The site on this palmitoyl-protein hydrolase poses a problem of mixed chemistry: hydrophobic side chains lie among charged, mostly acidic ones. An antibody Fv has to cover the greasy patches without burying those charges unpaired.

Target sequence: MCFYIYIFSPFSIDKISKVTSPVLVIHGTEDEVIDFSHGLALYERCQRPVEPLWVEGAGHNDVELYGQYLERLKQFVAHEIVNL

Starting Fv: VH: EVQLQESGPSLVKPSQTLSLTCSVTGDSSRNKLYSWIRKFPGNKLEYMGYIYGKTITRYHPSLKSRISITRDTSKNQYYLQLNSVTTEDTATYYCARYPDDYWGQGTSVTVSS VL: DIVLTQSPATLSVTPGDSVSLSCRASQSVDDYLHWYQQKSHESPRLLIKYADTRASGIPSRFSGSGSGTDFTLSINSVETEDFGMYFCQQHDYFPFTFGGGTKLEIK

A model of the two together, with the target as the first chain:
């Protein structure tokens, strides 16, 4: 069983709608390369989304510098892998 | 069912500030973008900007120096403020919800001396 | 800004005809392309989201296709209620932009 983590990446809505595994969407709210609304669109089209992480104030390349990024990632990995 | 309704003045003088309200009734999800969109005479549509949550906003670059989009969660209302208007801001203004199949009815605003 | 070019500007048809409306983007917008209908004195109504997905409550005579730069809205057997303006909108690159519209009118 696998899972997907999508971090502010351009991704087709058609492709995400076909993913059957759990999906964590992470996006910075100040992303000027890939607008925040992409993260929201991906989350809304997922079959099995988990609670997304919207990193307030983060841009395109600095999401992983925020403490909430590591905390959310630990939570997701622990929950989804152990309980699969 | 979610319903959106715009309200505000129908006539504003040049150099003044245009202020509009979008009132939302029905289920109000915090996981949605609320947008302002305007339609100029001649049927041209412009996406002005959006708000998500309390303070996450994005504005059309041509409007960035004079636009503000805000909300009041206790009233379930969203606000557009457009400063220093000119006759070129004459349009029908809509609020809408993304990922959207809900639009307000629109409010017509004329900028004239 | 991404320019969306809609053609034709006006399309005159008789009820029962089948039609196709074109939207071309100045660069790829992947599948982040929506279609709206706007009748006189009404607000826009979402018909097709993400190039090919009908919005809730939209009749099956409406369908969308395309990806990248070339998109088509098809209406099989036009009904009298279908006359009005049709707009495409891209939602891939900010600022999000609309096409200039196609007017569908009775012949």
């Amino acid at each position: 069983m696998c899972f997907y983590i999508y971090i502010f990446s351009p991704f087709s809505i058609d492709k995400i709608s076909k993913v059957t595994s759990p999906v964590l969407v992470i996006h910075g709210t100040e992303d000027e390369v890939i607008d925040f609304s992409h993260g929201l669109a991906l989350y809304e089209r997922c079959q099995r989304p988990v609670e997304p992480l919207w990193v307030e104030g983060a841009g395109h390349n600095d999401v992983e510098l925020y403490g909430q990024y590591l905390e959310r990632l630990k939570q997701f990995v622990a929950h989804e892998i152990v309980n699969l | 069912e979610v319903q959106l309704q715009e309200s505000g003045p129908s006539l504003v003088k040049p150099s003044q500030t245009l202020s509009l309200t979008c009132s939302v009734t029905g289920d109000s999800s915090r996981n949605k973008l609320y947008s302002w969109i305007r339609k100029f005479p001649g049927n041209k549509l412009e996406y002005m900007g959006y708000i998500y949550g309390k303070t996450i906003t994005r504005y059309h670059p041509s409007l960035k120096s004079r636009i503000s989009i805000t909300r009041d969660t206790s009233k379930n209302q969203y606000y557009l403020q457009l400063n220093s208007v000119t006759t070129e801001d004459t349009a029908t203004y809509y609020c809408a919800r993304y990922p959207d199949d809900y639009w307000g009815q629109g409010t017509s605003v004329t900028v004239s001396s | 800004d991404i320019v969306l070019t809609q053609s034709p500007a006006t399309l005159s048809v008789t009820p029962g005809d089948s039609v196709s409306l074109s939207c071309r983007a100045s660069q790829s917008v992947d599948d982040y392309l929506h279609w709206y209908q706007q009748k006189s004195h009404e607000s826009p109504r979402l018909l097709i989201k993400y190039a090919d997905t009908r919005a809730s409550g939209i009749p099956s005579r409406f369908s969308g296709s395309g990806s990248g730069t070339d998109f088509t809205l098809s209406i099989n057997s036009v009904e009298t209620e279908d006359f009005g303006m049709y707009f495409c909108q891209q939602h891939d690159y900010f600022p999000f932009t609309f096409g200039g519209g196609t007017k569908l009118e009775i012949k």

All structures and binding effects here are model predictions, not experimental findings. Residues are numbered sequentially along each chain, rather than by an antibody convention.

## Mutant 1

Heavy-chain Tyr50Leu/Tyr98Phe accompanies light-chain Asp92Gly/Phe94Ser. On the target, Tyr50 hydrogen-bonds to Asp35, Tyr98 grazes Ser37 and Ala41, Asp92 hydrogen-bonds to His38, and Phe94 rests on Asp35. This mutant is predicted to engage the target far less tightly than the starting design. No reliable pose emerges, perhaps because Asp35 loses two partners at once.

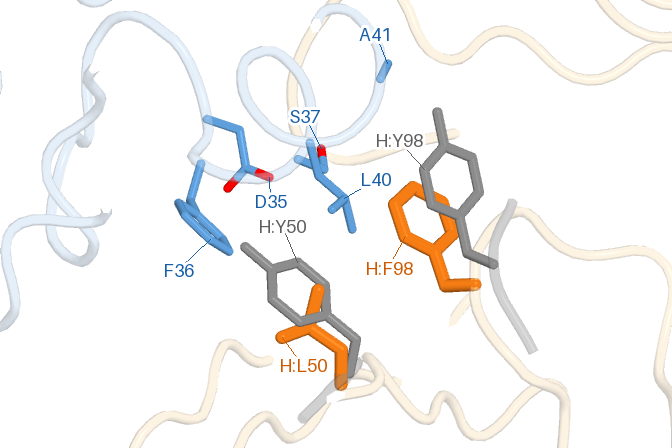
Heavy-chain Tyr50Leu/Tyr98Phe laid onto the earlier pose near target Asp35, Ser37 and Ala41, with old side chains gray, new ones orange and target residues blue. Throughout, dashed lines are the polar contacts of just the one model drawn; the discussion ignores those that don't recur across predictions.

## Mutant 2

Heavy-chain Lys32Gln/Tyr50Pro joins light-chain Asp92Gly/Phe94Leu, altering the same contacts with target Asp35 and His38, plus Lys32's salt bridge to target Glu44. Predicted binding is sharply down. The pose is again uncertain; stripping several polar contacts together may be too costly.

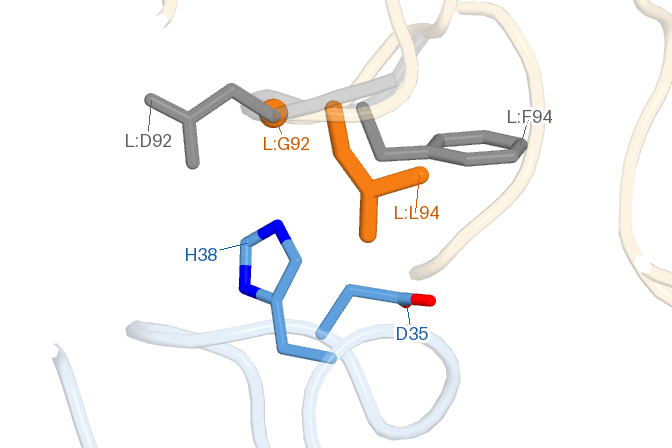
Light-chain Asp92Gly/Phe94Leu beside target Asp35 and His38.

## Mutant 3

Heavy-chain Leu33Ile comes with light-chain Asp30Ser/Tyr32Val/Phe96Arg. Leu33 lies against target Ser37 and Leu40, Asp30 against Ser12, and Tyr32 against Ile13, His38 and the Phe11 backbone; Phe96 skims Asp35 and Ser37. The result is a binder expected to grip far less firmly. Without a trustworthy pose, the cause stays unassigned.

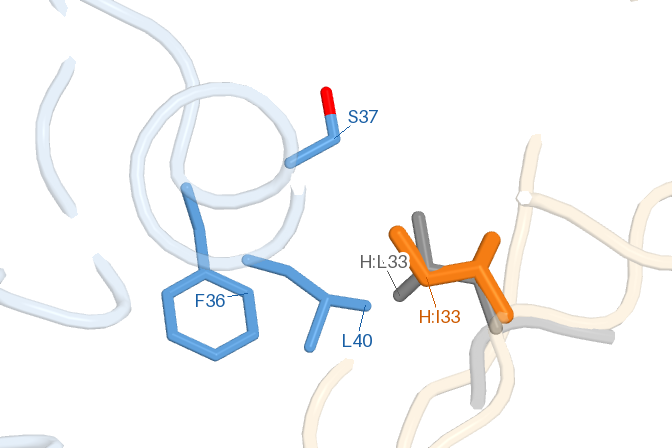
Heavy-chain Leu33Ile beside target Phe36, Ser37 and Leu40.

## Mutant 4

Heavy-chain Asn31Phe/Tyr52Leu is paired with light-chain Asp31Leu/Tyr50Ala. Asn31 brushes target Leu40, Tyr43 and Glu44, while Tyr52 covers Phe36, Leu40 and Trp54. Asp31 hydrogen-bonds along target Ser12 to Asp14, and Tyr50 meets Ile13 and Arg45. Here modelled binding gets much worse. No dependable pose forms, plausibly because both chains surrender aromatic packing.

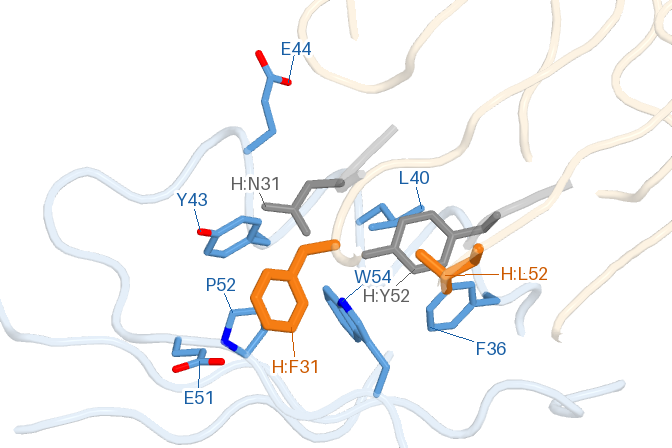
Heavy-chain Asn31Phe/Tyr52Leu near target Phe36, Leu40, Tyr43 and Trp54.

## Mutant 5

Heavy-chain Ile56Val joins light-chain Tyr32Ala/Thr53Glu/Tyr93Lys. Ile56 contacts target Thr29, Tyr32 spans Phe11, Ile13 and His38, Thr53 just reaches Arg45, and Tyr93 has no lasting contact. With these substitutions, predicted affinity rises, and all four carry forward. Glu53 forms a salt bridge with target Arg45, and Val56 touches Glu56 as well as Thr29; Ala32 and Lys93 make no stable contact. The new charge pair plausibly outweighs the lost tyrosine packing, though it is not tested alone.

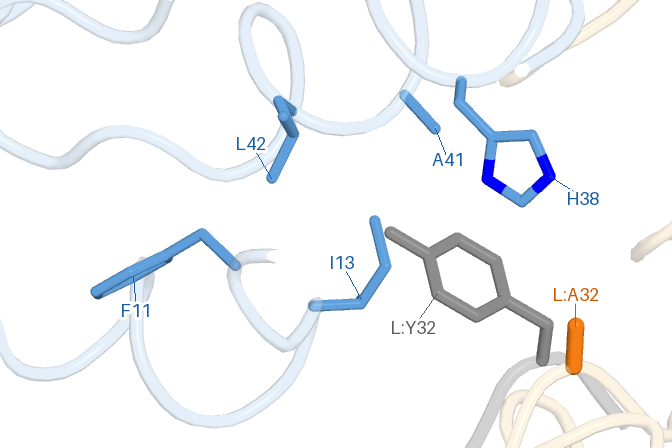
Light-chain Tyr32Ala near target Phe11, Ile13 and His38.

## Mutant 6

Light-chain Asp31His/His91Ser replaces an aspartate now uncomfortably near target Asp14 and a histidine that hydrogen-bonds to target Ser37 and His38. The mutant is predicted to engage less tightly than the best design so far. His31 settles against Asp14, but Ser91 loses contact and light-chain Phe96 leaves target Asp35. Those losses probably exceed any relief from repulsion.

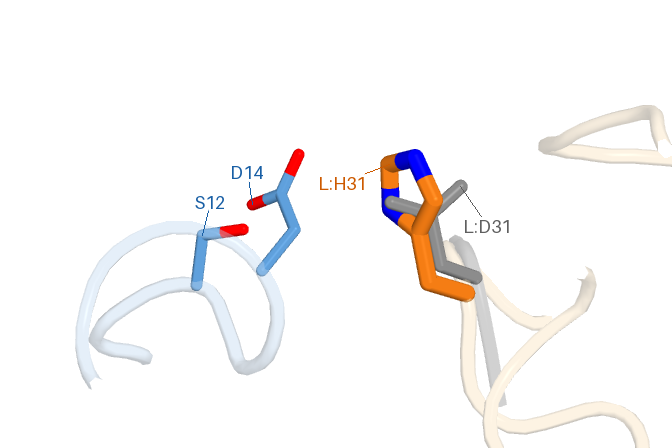
Light-chain Asp31His beside target Ser12 and Asp14.

## Mutant 7

Heavy-chain Lys54Glu and light-chain Ala32Trp replace two residues without persistent target contacts. Computed binding is up, making this the best design so far. Glu54 stays unengaged, whereas Trp32 lies across target Ile13, His38 and Ala41. A broad indole suits that largely nonpolar patch and is the likelier contributor, although Glu54 could act at a distance.

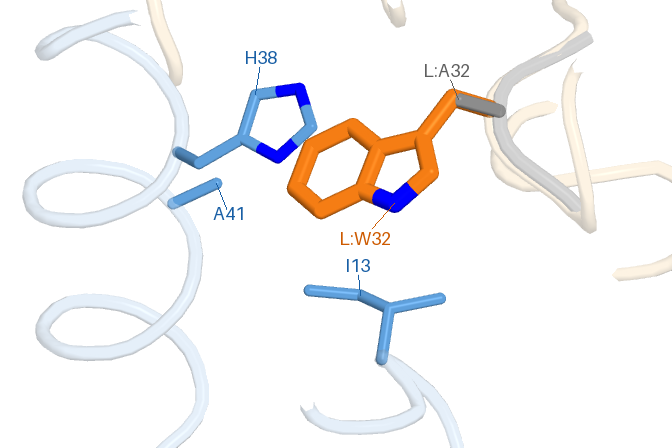
Light-chain Ala32Trp beside target Ile13, His38 and Ala41.

## Mutant 8

Heavy-chain Tyr50His/Pro99Trp accompanies light-chain Asp31His/Trp32Thr. Tyr50 bonds to target Asp35, Pro99 sits against Leu40, Ala41 and Glu44, Asp31 neighbours Asp14, and Trp32 covers the Ile13 patch. This yields a much looser predicted grip. No convincing pose is found; crowding at Pro99's position and loss of the light-chain indole are both suspects.

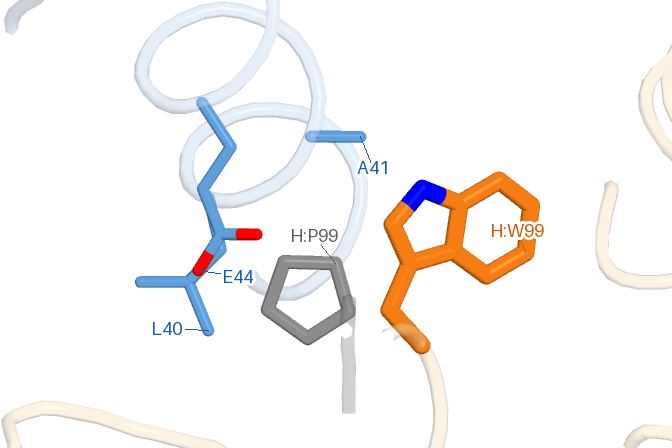
Heavy-chain Pro99Trp near target Leu40, Ala41 and Glu44.

## Mutant 9

Heavy-chain Tyr50Lys/Tyr98Thr/Asp100Tyr comes with light-chain Tyr50Trp. In the heavy chain, Tyr50 bonds to target Asp35, Tyr98 now rests on Ser37 and Ala41, and Asp100 grazes Glu44; light-chain Tyr50 meets target Ile13 and Arg45. Modelled binding gets worse. Lys50 forms a salt bridge with Asp35 and Trp50 keeps the tyrosine's contacts, but Thr98 and Tyr100 hold nothing. Lost Tyr98 packing may matter, as may the loss of heavy-chain Arg30's salt bridge to target Glu51.

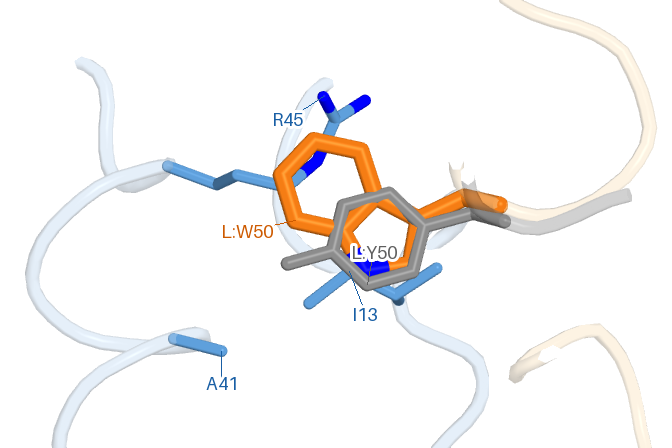
Light-chain Tyr50Trp beside target Ile13, Ala41 and Arg45.

## Mutant 10

Heavy-chain Tyr50Lys returns with light-chain Tyr50Asn, replacing the tyrosines at target Asp35 and at Ile13 and Arg45, respectively. Predicted affinity stays about where it was, so neither is kept. Lys50 again pairs with Asp35, while Asn50 retains only Ile13. The salt bridge may offset the reduced packing, and lysine alone seems unlikely to explain the previous decline.

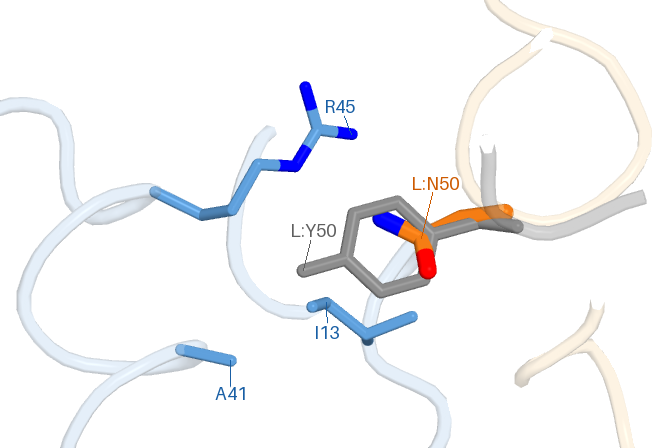
Light-chain Tyr50Asn near target Ile13, Ala41 and Arg45.

## Mutant 11

Heavy-chain Tyr52Ser joins light-chain Phe94Leu. Tyr52 covers target Phe36, Leu40 and Trp54, also hydrogen-bonding to the last; Phe94 now only skims Asp35. The mutant is expected to engage less tightly than the best design so far. Leu94 leans on Asp35, but Ser52 scarcely reaches Phe36, probably leaving that hydrophobic cluster uncovered.

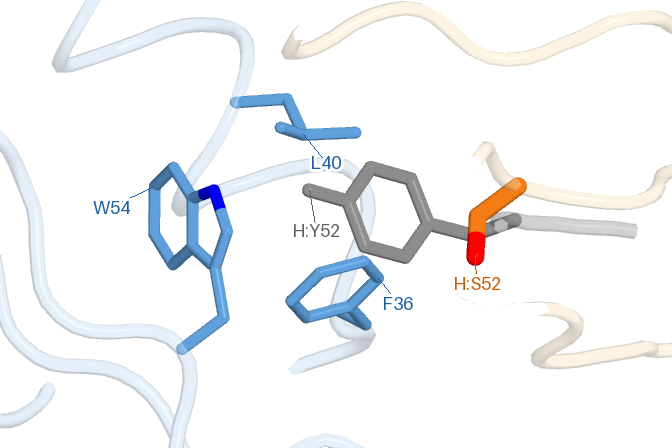
Heavy-chain Tyr52Ser near target Phe36, Leu40 and Trp54.

## Mutant 12

Heavy-chain Lys32Tyr/Tyr50Leu changes a lysine now just brushing target Leu40 and the tyrosine bonded to target Asp35. Predicted binding is down. Tyr32 adds no contact, and Leu50 loses Asp35. Unlike tyrosine or lysine, leucine offers a carboxylate no hydrogen-bond donor, which likely contributes.

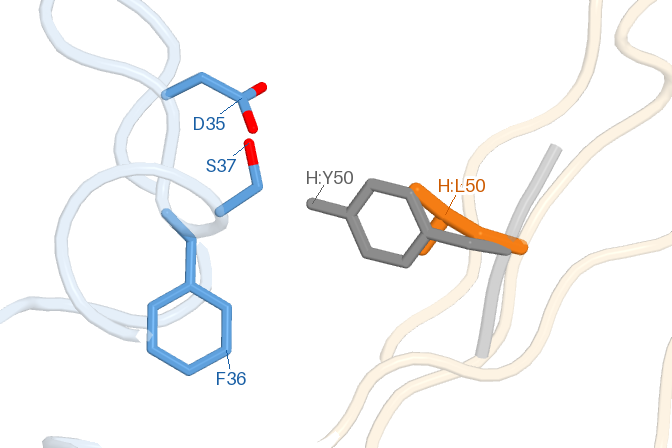
Heavy-chain Tyr50Leu near target Asp35, Phe36 and Ser37.

## Mutant 13

Heavy-chain Asn31Thr/Tyr52Arg accompanies light-chain Glu53Met/Asp92Glu. Asn31 now touches target Tyr43 and hydrogen-bonds to Trp54, Tyr52 covers the Phe36 cluster, Glu53 pairs with Arg45, and Asp92's backbone bonds to His38. This yields a far weaker modelled grip. Arg52 gains a salt bridge to target Glu56 and Glu92 keeps the backbone bond, but both hydrogen bonds to Trp54 and the Arg45 pairing vanish. One new charge pair apparently cannot repay so much.

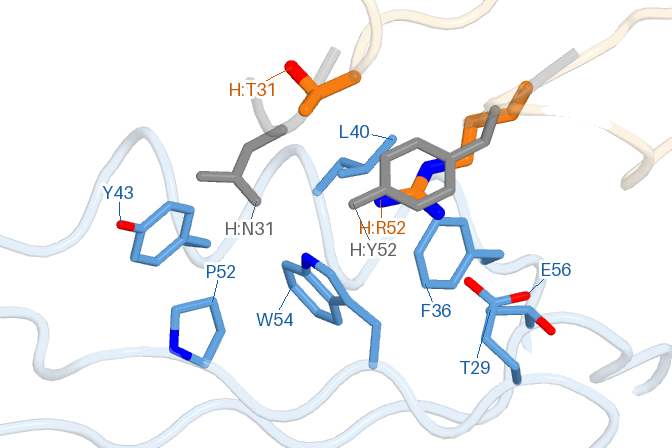
Heavy-chain Asn31Thr/Tyr52Arg near target Phe36, Tyr43, Trp54 and Glu56.

## Mutant 14

Heavy-chain Tyr52Phe/Pro99Met joins light-chain Asp31Ser/Trp32Phe. Tyr52 bonds to target Trp54, Pro99 contacts Leu40, Ala41 and Glu44, Asp31 faces Asp14, and Trp32 covers the Ile13 patch. Computed binding gets worse. Ser31 hydrogen-bonds to Asp14 and Met99 preserves proline's contacts, but Phe52 loses the hydrogen bond, Phe32 misses Ala41, and heavy-chain Tyr98 disengages. These small losses probably add up.

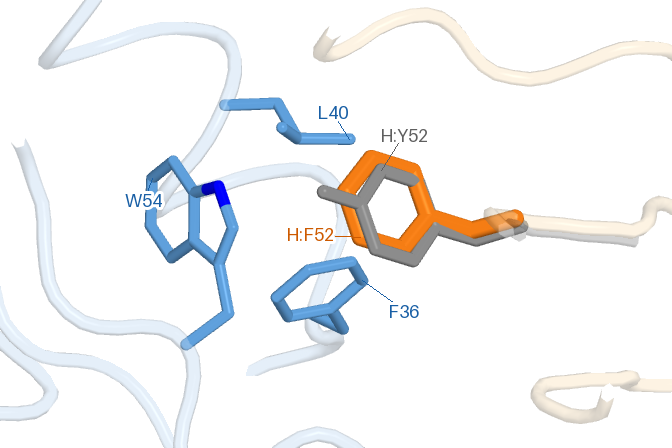
Heavy-chain Tyr52Phe beside target Phe36, Leu40 and Trp54.

## Mutant 15

Light-chain Asp92Met/Phe96Tyr alters a residue bonding to target His38 through its backbone and a ring resting on target Asp35. Predicted affinity is essentially unchanged, and neither substitution is kept. Met92 preserves the backbone bond, while Tyr96 adds hydrogen bonds to target Asp35 and Ser37, which may merely replace bonds to water.

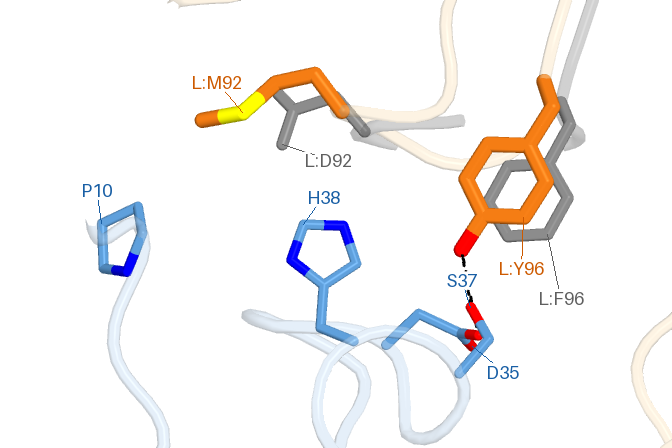
Light-chain Asp92Met/Phe96Tyr beside target Asp35, Ser37 and His38.

## Mutant 16

Heavy-chain Lys32Glu/Leu33Tyr/Asp100Gly comes with light-chain Trp32Phe. Lys32 and Asp100 graze target Leu40 and Glu44, respectively; Leu33 meets Ser37 and Leu40, and Trp32 the Ile13 patch. The mutant is predicted to engage far less tightly than the best design so far. Tyr33 adds a hydrogen bond to target Asp35 and Phe32 keeps the patch, but Glu32 and Gly100 make no contact, and heavy-chain Asn31 and Tyr52 both lose their bonds to target Trp54. The bulkier Tyr33 may displace them, or the acidic surface may repel Glu32.

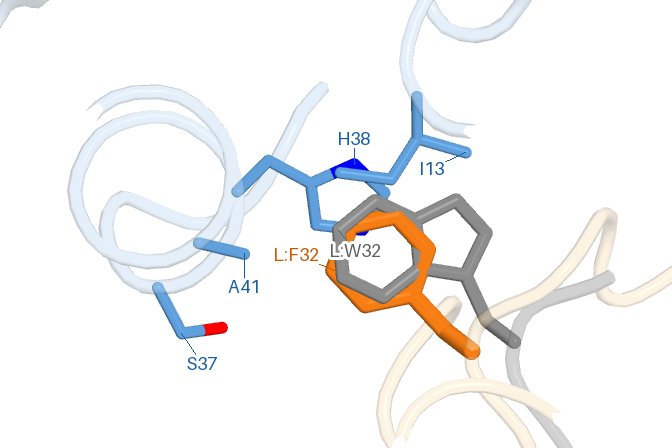
Light-chain Trp32Phe beside target Ile13, His38 and Ala41.

## Mutant 17

Heavy-chain Asn31Asp accompanies light-chain Glu53Thr/Asp92Leu/Phe94Met. Asn31 engages target Tyr43 and Trp54, Glu53 pairs with Arg45, Asp92's backbone holds His38, and Phe94 skims Asp35. Predicted binding is down. Leu92 keeps the backbone bond, but Asp31 merely brushes target Leu40, Met94 loses contact, and Thr53 offers Arg45 only a hydrogen bond. Losing both the asparagine's contacts and the charge pair is the likely cost.

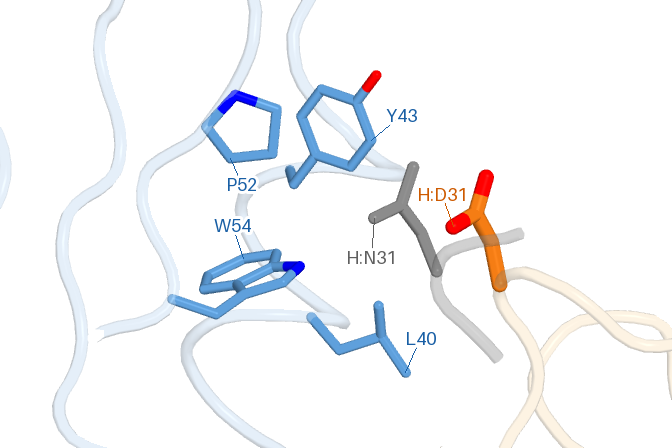
Heavy-chain Asn31Asp near target Leu40, Tyr43 and Trp54.

## What the target wants

The best design overall is mutant 7, which differs from the start by heavy-chain Lys54Glu/Ile56Val and light-chain Tyr32Trp/Thr53Glu/Tyr93Lys. It is predicted to bind far better, with a confidently modelled interface.

Final Fv: VH: EVQLQESGPSLVKPSQTLSLTCSVTGDSSRNKLYSWIRKFPGNKLEYMGYIYGETVTRYHPSLKSRISITRDTSKNQYYLQLNSVTTEDTATYYCARYPDDYWGQGTSVTVSS VL: DIVLTQSPATLSVTPGDSVSLSCRASQSVDDWLHWYQQKSHESPRLLIKYADERASGIPSRFSGSGSGTDFTLSINSVETEDFGMYFCQQHDKFPFTFGGGTKLEIK

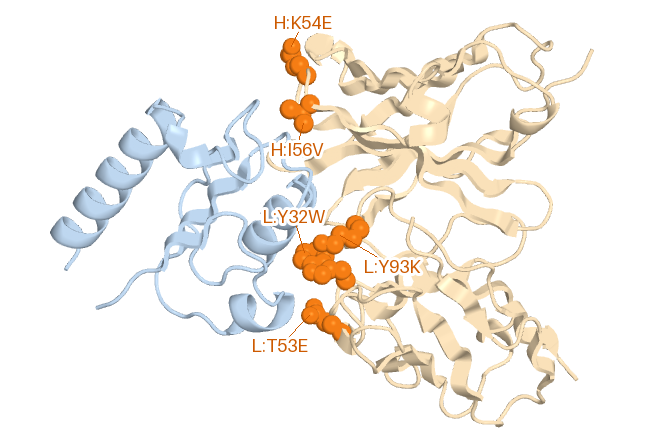
The final complex, with the target pale blue, the binder pale orange and side chains that differ from the start as orange spheres.

Since substitutions came in groups, individual preferences remain inferences. In the heavy chain, the predictions favor Tyr52 over target Phe36, Leu40 and Trp54, with Asn31 also bonding to Trp54. Leu33, Tyr98 and Pro99 cover the target's Ser37 to Glu44 stretch. Target Asp35 wants a donor at position 50, tyrosine or possibly lysine, supported by Arg58, while Arg30 pairs with target Glu51.

In the light chain, they favor a broad ring, Trp32, over target Ile13, His38 and Ala41, an acid at position 53 for target Arg45, and His91 at target Ser37 and His38. Position 92 works through its backbone and appears more permissive.

The predictions argue against shrinking heavy-chain Tyr52, putting a nonpolar residue at heavy-chain position 50, or trading established packing for extra polar contacts. Even light-chain Asp31, despite its like-charged neighbour on the target, is never replaced in a mutant with better predicted binding.